The target is cytochrome c oxidase subunit I from Streptomyces, possibly just one domain of it.

Target sequence: MQAEREQAQREAEALCARLPWLTTGQAEDLTRHYTEQRLGLTRQALQAFADRAGRLRGEYEARYADLRRTLLRRHAVWACLLLASSIGVSTGATWLTR

Starting antibody Fv, with heavy (HC) and light (LC) chains each numbered sequentially: VH: QVQLTESGPGLVAPSQSLSITCTVSGFSLTDYYVHWVRQPPGKGLEWLVVIWTGGIAYYNSALKSRLSISKDNSKSQVFLKMNSLQTDDTAMYYCARLYPENYWGQGTTLTVSS VL: DIELTQSPATLSVTPGDSVSLSCRASQSVGNYLHWYQQKSHESPRLLIKYASTLESGIPSRFSGSGSGTDFTLSINSVETEDFGMYFCQQVFTRLETFGGGTKLEIK

Modelled complex:
Amino acid sequence: MQAEREQAQREAEALCARLPWLTTGQAEDLTRHYTEQRLGLTRQALQAFADRAGRLRGEYEARYADLRRTLLRRHAVWACLLLASSIGVSTGATWLTR
Amino acid sequence: QVQLTESGPGLVAPSQSLSITCTVSGFSLTDYYVHWVRQPPGKGLEWLVVIWTGGIAYYNSALKSRLSISKDNSKSQVFLKMNSLQTDDTAMYYCARLYPENYWGQGTTLTVSS
Amino acid sequence: DIELTQSPATLSVTPGDSVSLSCRASQSVGNYLHWYQQKSHESPRLLIKYASTLESGIPSRFSGSGSGTDFTLSINSVETEDFGMYFCQQVFTRLETFGGGTKLEIK
């Protein structure tokens, strides 16, 4: 944030230096407003990225939970079938690990 | 509460170089411009220099060859350097924040005398 | 550079008088002119900004007028605390300048 503030200030002041009819006070105002606006936009972009990452993580965790539940359900079905047939010497279920 | 405080050597010999420090509090040098103004004894105010937040500076045209300004934002200090001092550089030196509100330091006296 | 010429250099008045101080610029500065008061052994104090806007905390007996090259600071009914130096400042250009000053003293 401080590095971004300093960069925004340099950009605005470089522009103001090329506009010689602006007074020192006008350059100071322009620099302050530009910097606040740019930091606001950066803050919005970072918040949107964080929100998007949080949604993706939530979706991944939901898919993982659903897959785990599905695999556990399948193993339970296979375990029940194998127990019914293991009196007949059947083996072979595998754990889902995720 | 906004404050500016100047400090300098007080007495300097002619032809020497000077550094005066303005220490600020109550605001950040990343947010406001700082000016230097001097006043010879019994005379009027003379604007010297402004330093912008990003470091661009504008100097009094008559003194530009002898002045330089810099700052350290982390120490809240602005530095005025002046080379080739002469007796007519004897003055009260002020630092000031002039916009949007007007704040002046108390000033520091520089005497250039052999 | 813009030169500011203040007149008169010294103005002697009795408390209660109304006075006007003049500041003339060598070229137009629009309304980008400020007025300061400086008492003995003090830093300058801003009185009027942008030719005519009274600074917060300044008594209403102070007023400013003018634009371009000719500016006037008026003090209606001078009080004893008003004696001292008065300076104009142009902020139209980045190379700012002050006038030479007017001394307001007791007659």

None of these binders has been made or tested, so every structure and outcome is a prediction.

Round 1. HC Tyr58 grazes target Ala17, while LC Tyr32 rests on target Thr23 and hydrogen-bonds to Gln26. What does HC Y58R/LC Y32R do?

Result: It scores far below the starting design, and no reliable binding arrangement emerges. Two flexible cations may suit these uncharged partners poorly, but neither can be blamed separately.

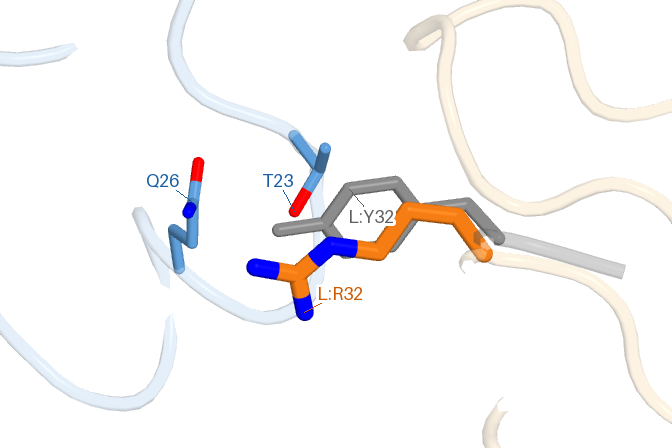
LC Y32R beside target Thr23 and Gln26, with the old side chain gray, the new one orange and target residues blue. Each close-up shows one of several predicted models, with close polar atoms joined by dashes; the text counts only contacts that most of the models share.

Round 2. HC Tyr33 hydrogen-bonds to target Glu13 and, through backbone, to Glu28, lying against both and Thr24. LC Arg94 hydrogen-bonds to the target backbone at Cys16, Leu19 and Leu22. How does HC Y33K/LC R94K compare?

Result: The pair is far inferior by the score, and its placement is uncertain. Lysine offers neither a ring nor arginine's branched array of donors, and either loss could matter.

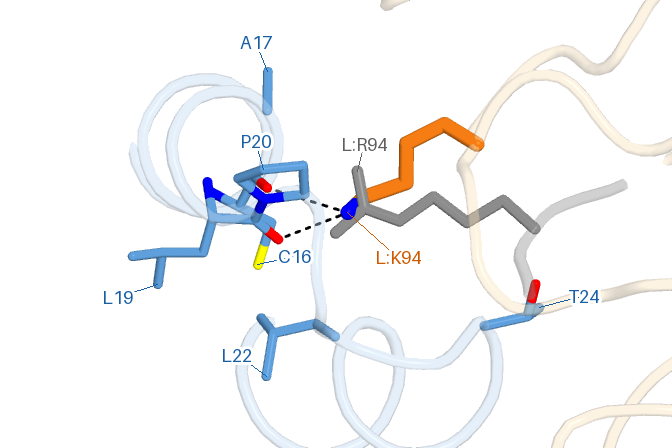
LC R94K near target Cys16, Leu19 and Leu22.

Round 3. HC Tyr99, in CDR-H3, covers target Gly25, Glu28 and Asp29, hydrogen-bonding to the last. What follows from HC Y99Q?

Result: The score is about level, so the starting design stays. Glutamine keeps the Asp29 bond, still touches Gly25 and Glu28, and bonds to the Gly25 backbone. A ring seems optional here.

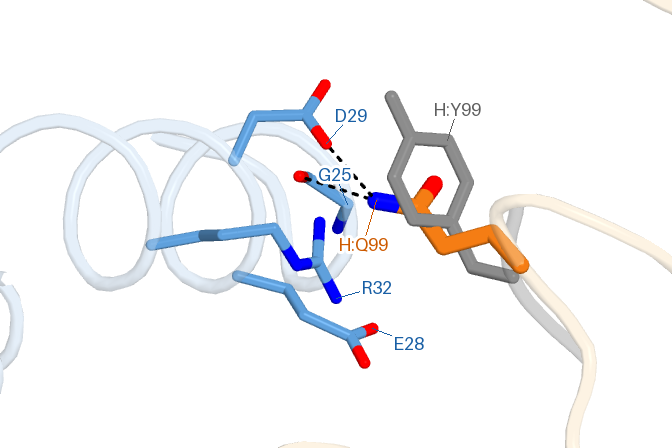
HC Y99Q with target Gly25, Glu28, Asp29 and Arg32.

Round 4. HC Thr53, in CDR-H2, makes side-chain and backbone hydrogen bonds with target Glu13. How does HC T53M fare?

Result: It scores above the starting design and becomes the running best. Methionine keeps the backbone bond and reaches target Gln9, Thr31 and Arg32. The surface buried by this longer, nonpolar side chain probably outweighs the lost hydroxyl bond.

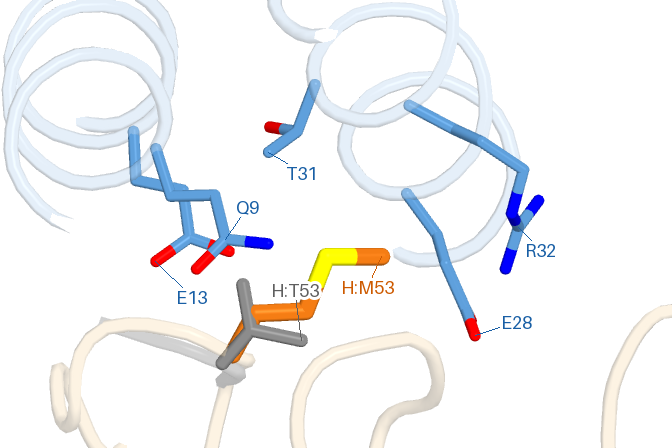
HC T53M among target Gln9, Glu13, Thr31 and Arg32.

Round 5. HC Thr30, in CDR-H1, has a backbone hydrogen bond with target Gln9. What is the effect of HC T30S?

Result: This design is superior by the score, and Ser30 is carried forward. The backbone bond persists, and neighboring HC Asp31 gains a bond to Gln9. Removing a methyl group may let the loop settle more favorably.

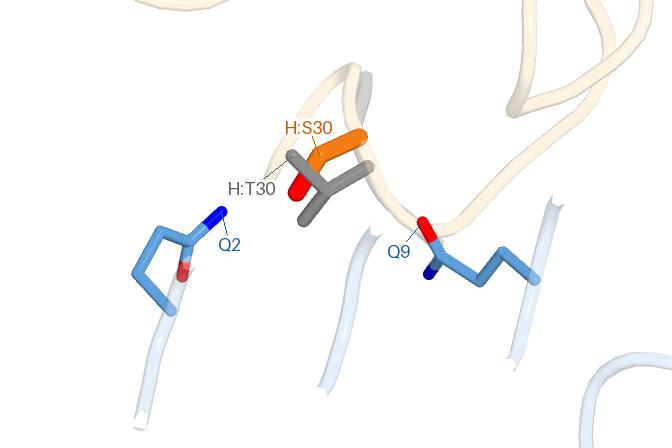
HC T30S near target Gln2 and Gln9.

Round 6. LC Val91, in CDR-L3, only brushes target Thr23. What happens with LC V91H?

Result: It scores below the running best. Histidine meets target Thr24 and bonds to the Gly25 backbone, but HC Asp31 loses its bond to Gln9. The larger ring may shift the binder, gaining locally at a cost elsewhere.

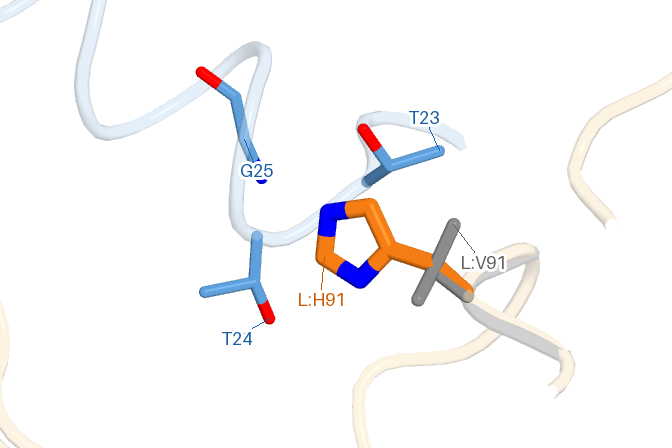
LC V91H beside target Thr23, Thr24 and Gly25.

Round 7. LC Tyr32 contacts target Thr23 and Gln26, and LC Arg94 holds the target backbone around Leu19. Where does LC Y32F/R94Y land?

Result: The score hardly moves, and neither substitution is kept. Phenylalanine retains Thr23 but loses the Gln26 bond. LC Tyr94 bonds to the target backbone at Cys16 and Leu19 and lies against Cys16, Leu22, Thr23, Thr24 and Ala27. LC Glu96 gains a bond to Thr24, while HC Tyr33 loses contact with Ala27. These gains and losses plausibly cancel.

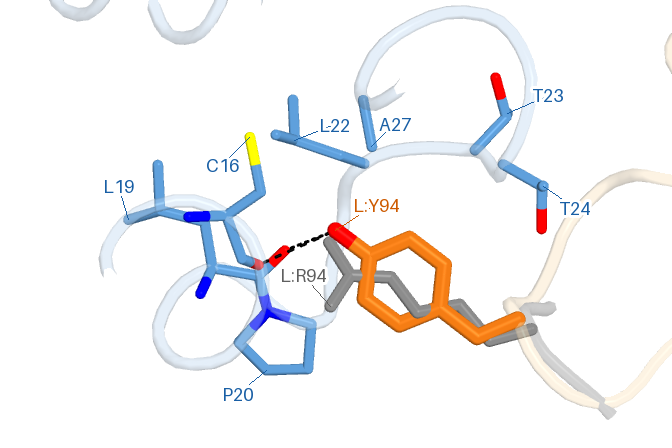
LC R94Y near target Cys16, Leu19 and Leu22, with the old binder laid onto the new pose.

Round 8. HC Gly54 has a backbone bond with target Glu13, and HC Tyr99 sits over target Gly25, Glu28 and Asp29. What comes of HC G54S/Y99H?

Result: The pair scores above the running best, and both are adopted. Serine adds a side-chain bond to Glu13 and touches target Arg10, while histidine preserves tyrosine's contacts. A hydroxyl suits a carboxylate, making serine a plausible contributor, though the pairing leaves credit unresolved.

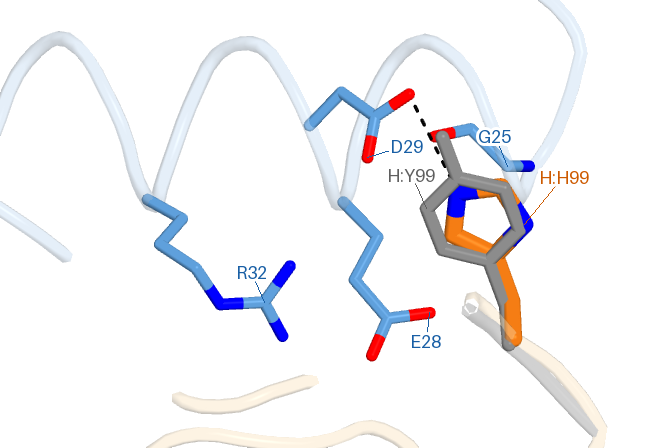
HC Y99H with target Gly25, Glu28, Asp29 and Arg32.

Round 9. HC Val50 makes only glancing contact with target Thr24. How does HC V50I compare?

Result: It roughly ties, so valine stays. Isoleucine fits more closely against Thr24, but one extra carbon apparently adds little.

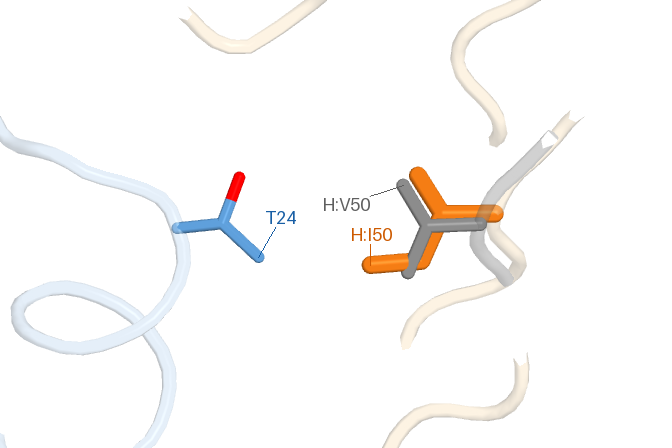
HC V50I beside target Thr24.

Round 10. HC Met53 spans target Gln9, Thr31 and Arg32, and HC His99 touches target Gly25, Glu28 and Asp29. What does the double reversion HC M53T/H99Y do?

Result: By the score, it is inferior. Threonine regains its Glu13 bond but gives up methionine's reach, and tyrosine misses Gly25. HC Asp31 loses its Gln9 bond and HC Tyr32 its contact with target Arg32, although HC Ser54 and LC Arg94 gain packing against target Glu13 and Pro20, respectively. Round 4 suggests that losing methionine explains at least part of the decline.

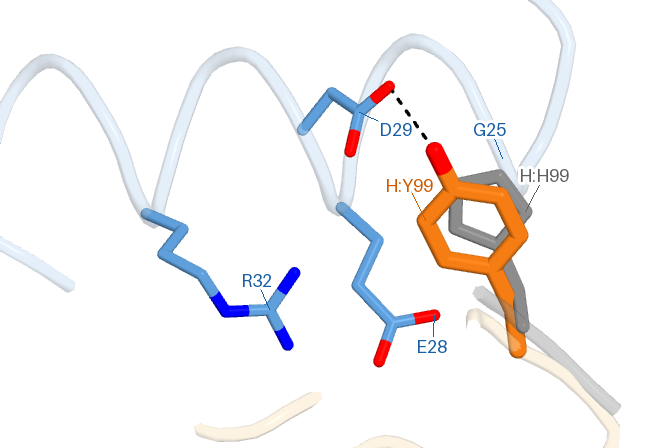
HC H99Y with target Gly25, Glu28, Asp29 and Arg32.

Round 11. HC Tyr33 nestles among target Glu13, Thr24, Ala27 and Glu28, hydrogen-bonding with both glutamates. What is the outcome of HC Y33R?

Result: It scores far below the running best. Arginine forms a salt bridge with Glu28 and a bond to Thr24 but leaves Glu13 and Ala27. Its neighbors shift too: HC Trp52 loses target Cys16, HC Met53 its Glu13 bond and HC Asp31 its Gln9 bond, despite new contacts with Glu28 and Gln9. Opposite charge seemingly cannot replace the ring's fit.

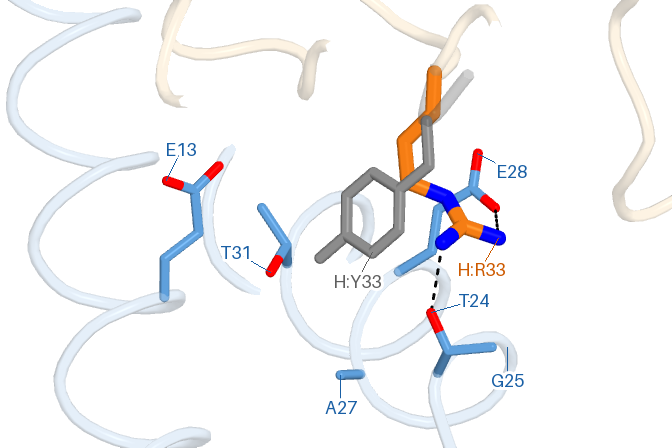
HC Y33R among target Glu13, Thr24, Ala27 and Glu28.

Round 12. HC Gly55 just skims target Glu13. What follows from HC G55H?

Result: The score is essentially unchanged, and glycine remains. Histidine finds no lasting partner on the target, probably because it faces solvent.

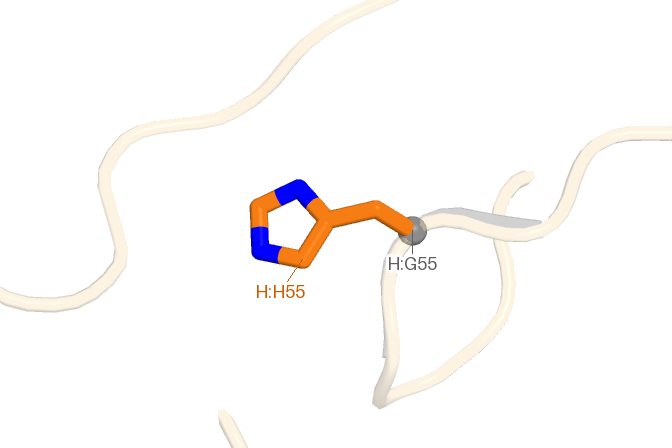
HC G55H, with no target residue close enough to draw.

Round 13. HC Met53 lies against target Gln9, Thr31 and Arg32 and has a backbone bond with Glu13, while LC Phe92 grazes target Thr23. How does HC M53P/LC F92E fare?

Result: This variant is far inferior by the score and cannot be placed with confidence. Proline lacks both methionine's reach and a backbone NH, and glutamate adds negative charge near an already acidic surface. Either could be responsible.

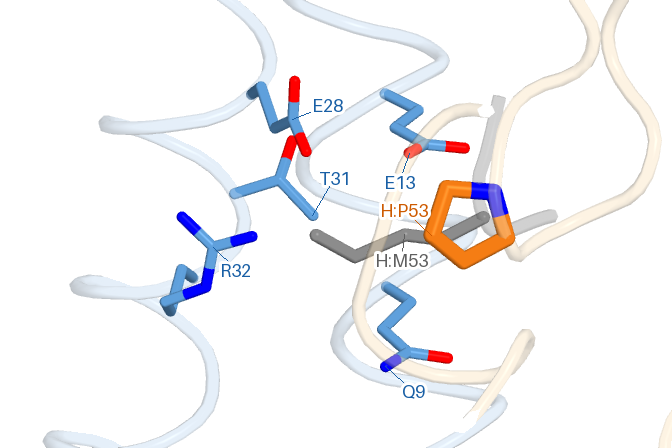
HC M53P near target Gln9, Glu13, Thr31 and Arg32, with the variant laid onto the earlier pose.

Round 14. HC Trp52 presses against target Glu13, Cys16 and Ala27. What happens with HC W52R?

Result: It scores below the running best, and arginine retains only Glu13. LC Arg94 trades its bonds to target Leu19 and Leu22 for Ala17, and HC Asp31 loses its Gln9 bond. The broad indole likely suits the nonpolar Cys16 and Ala27 patch better than a charged chain.

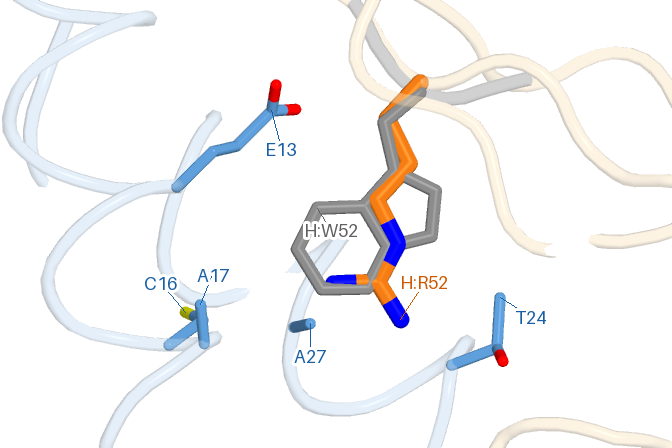
HC W52R with target Glu13, Cys16 and Ala27.

Round 15. HC His99 touches target Gly25 and Glu28 and hydrogen-bonds to Asp29. Where does HC H99Q land?

Result: The two score about alike, so histidine stays. Glutamine again bonds to Asp29 and the Gly25 backbone. Tyrosine, histidine and glutamine can all donate to Asp29, which may explain this position's tolerance.

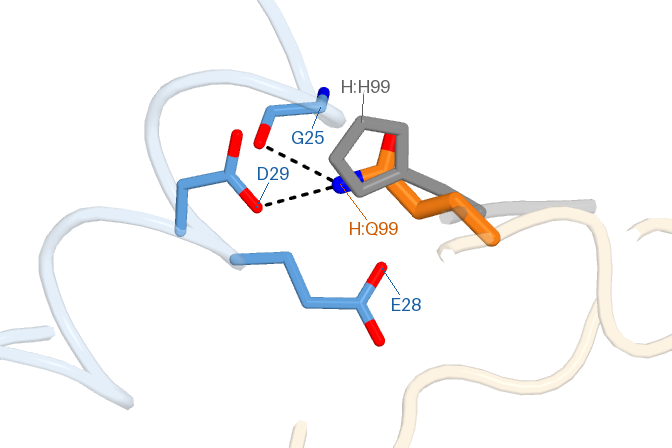
HC H99Q beside target Gly25, Glu28 and Asp29.

Round 16. LC Arg94 hydrogen-bonds to the target backbone at Cys16, Leu19 and Leu22, where a helix gives way to a loop. What does LC R94E do?

Result: It scores far below the running best, with no dependable model of the complex. Backbone carbonyls need donors, which arginine and tyrosine supply and charged glutamate cannot. The loss probably reflects that mismatch.

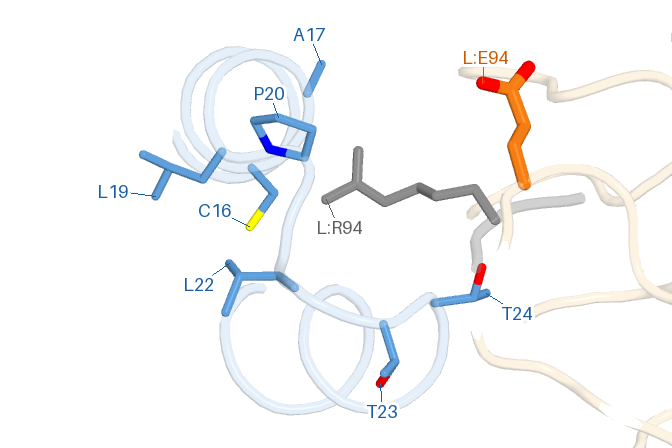
LC R94E near target Cys16, Leu19 and Leu22, with the variant laid onto the earlier pose.

The overall best is the round 8 design, HC T30S/T53M/G54S/Y99H. It scores far above the start, and its interface is confidently predicted.

Final sequence: VH: QVQLTESGPGLVAPSQSLSITCTVSGFSLSDYYVHWVRQPPGKGLEWLVVIWMSGIAYYNSALKSRLSISKDNSKSQVFLKMNSLQTDDTAMYYCARLHPENYWGQGTTLTVSS VL: DIELTQSPATLSVTPGDSVSLSCRASQSVGNYLHWYQQKSHESPRLLIKYASTLESGIPSRFSGSGSGTDFTLSINSVETEDFGMYFCQQVFTRLETFGGGTKLEIK

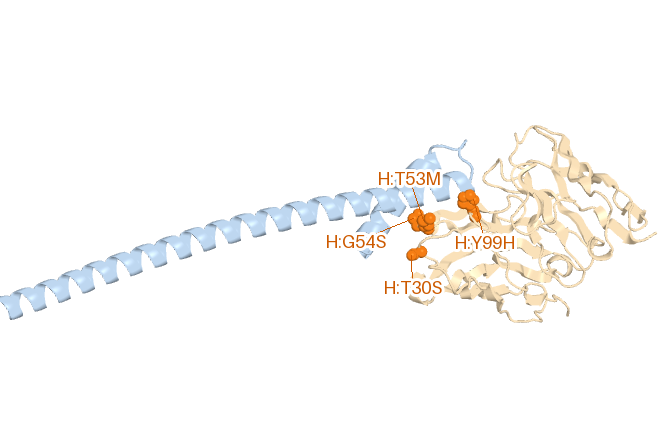
The final complex, with the target pale blue, the binder pale orange and substituted side chains as orange spheres.

The predictions favor an aromatic core, with HC Tyr33 between target Glu13 and Glu28 and HC Trp52 over target Cys16 and Ala27. Around it, they favor methionine at HC 53 to reach target Gln9, Thr31 and Arg32, a small serine at HC 30 beside the bond from HC Asp31 to Gln9, and possibly a hydroxyl at HC 54 for Glu13. HC 99 accepts several donors to target Asp29. LC 94 appears to need a long donor for the target backbone, either arginine or, alongside LC Phe32, tyrosine.

They disfavor arginine in place of either core ring, even near target glutamates, as well as glutamate at LC 94 and histidine at LC 91. Proline at HC 53 is suspect, though seen only in a pair, and the extra bulk tried at HC 50 and 55 brings no clear predicted gain.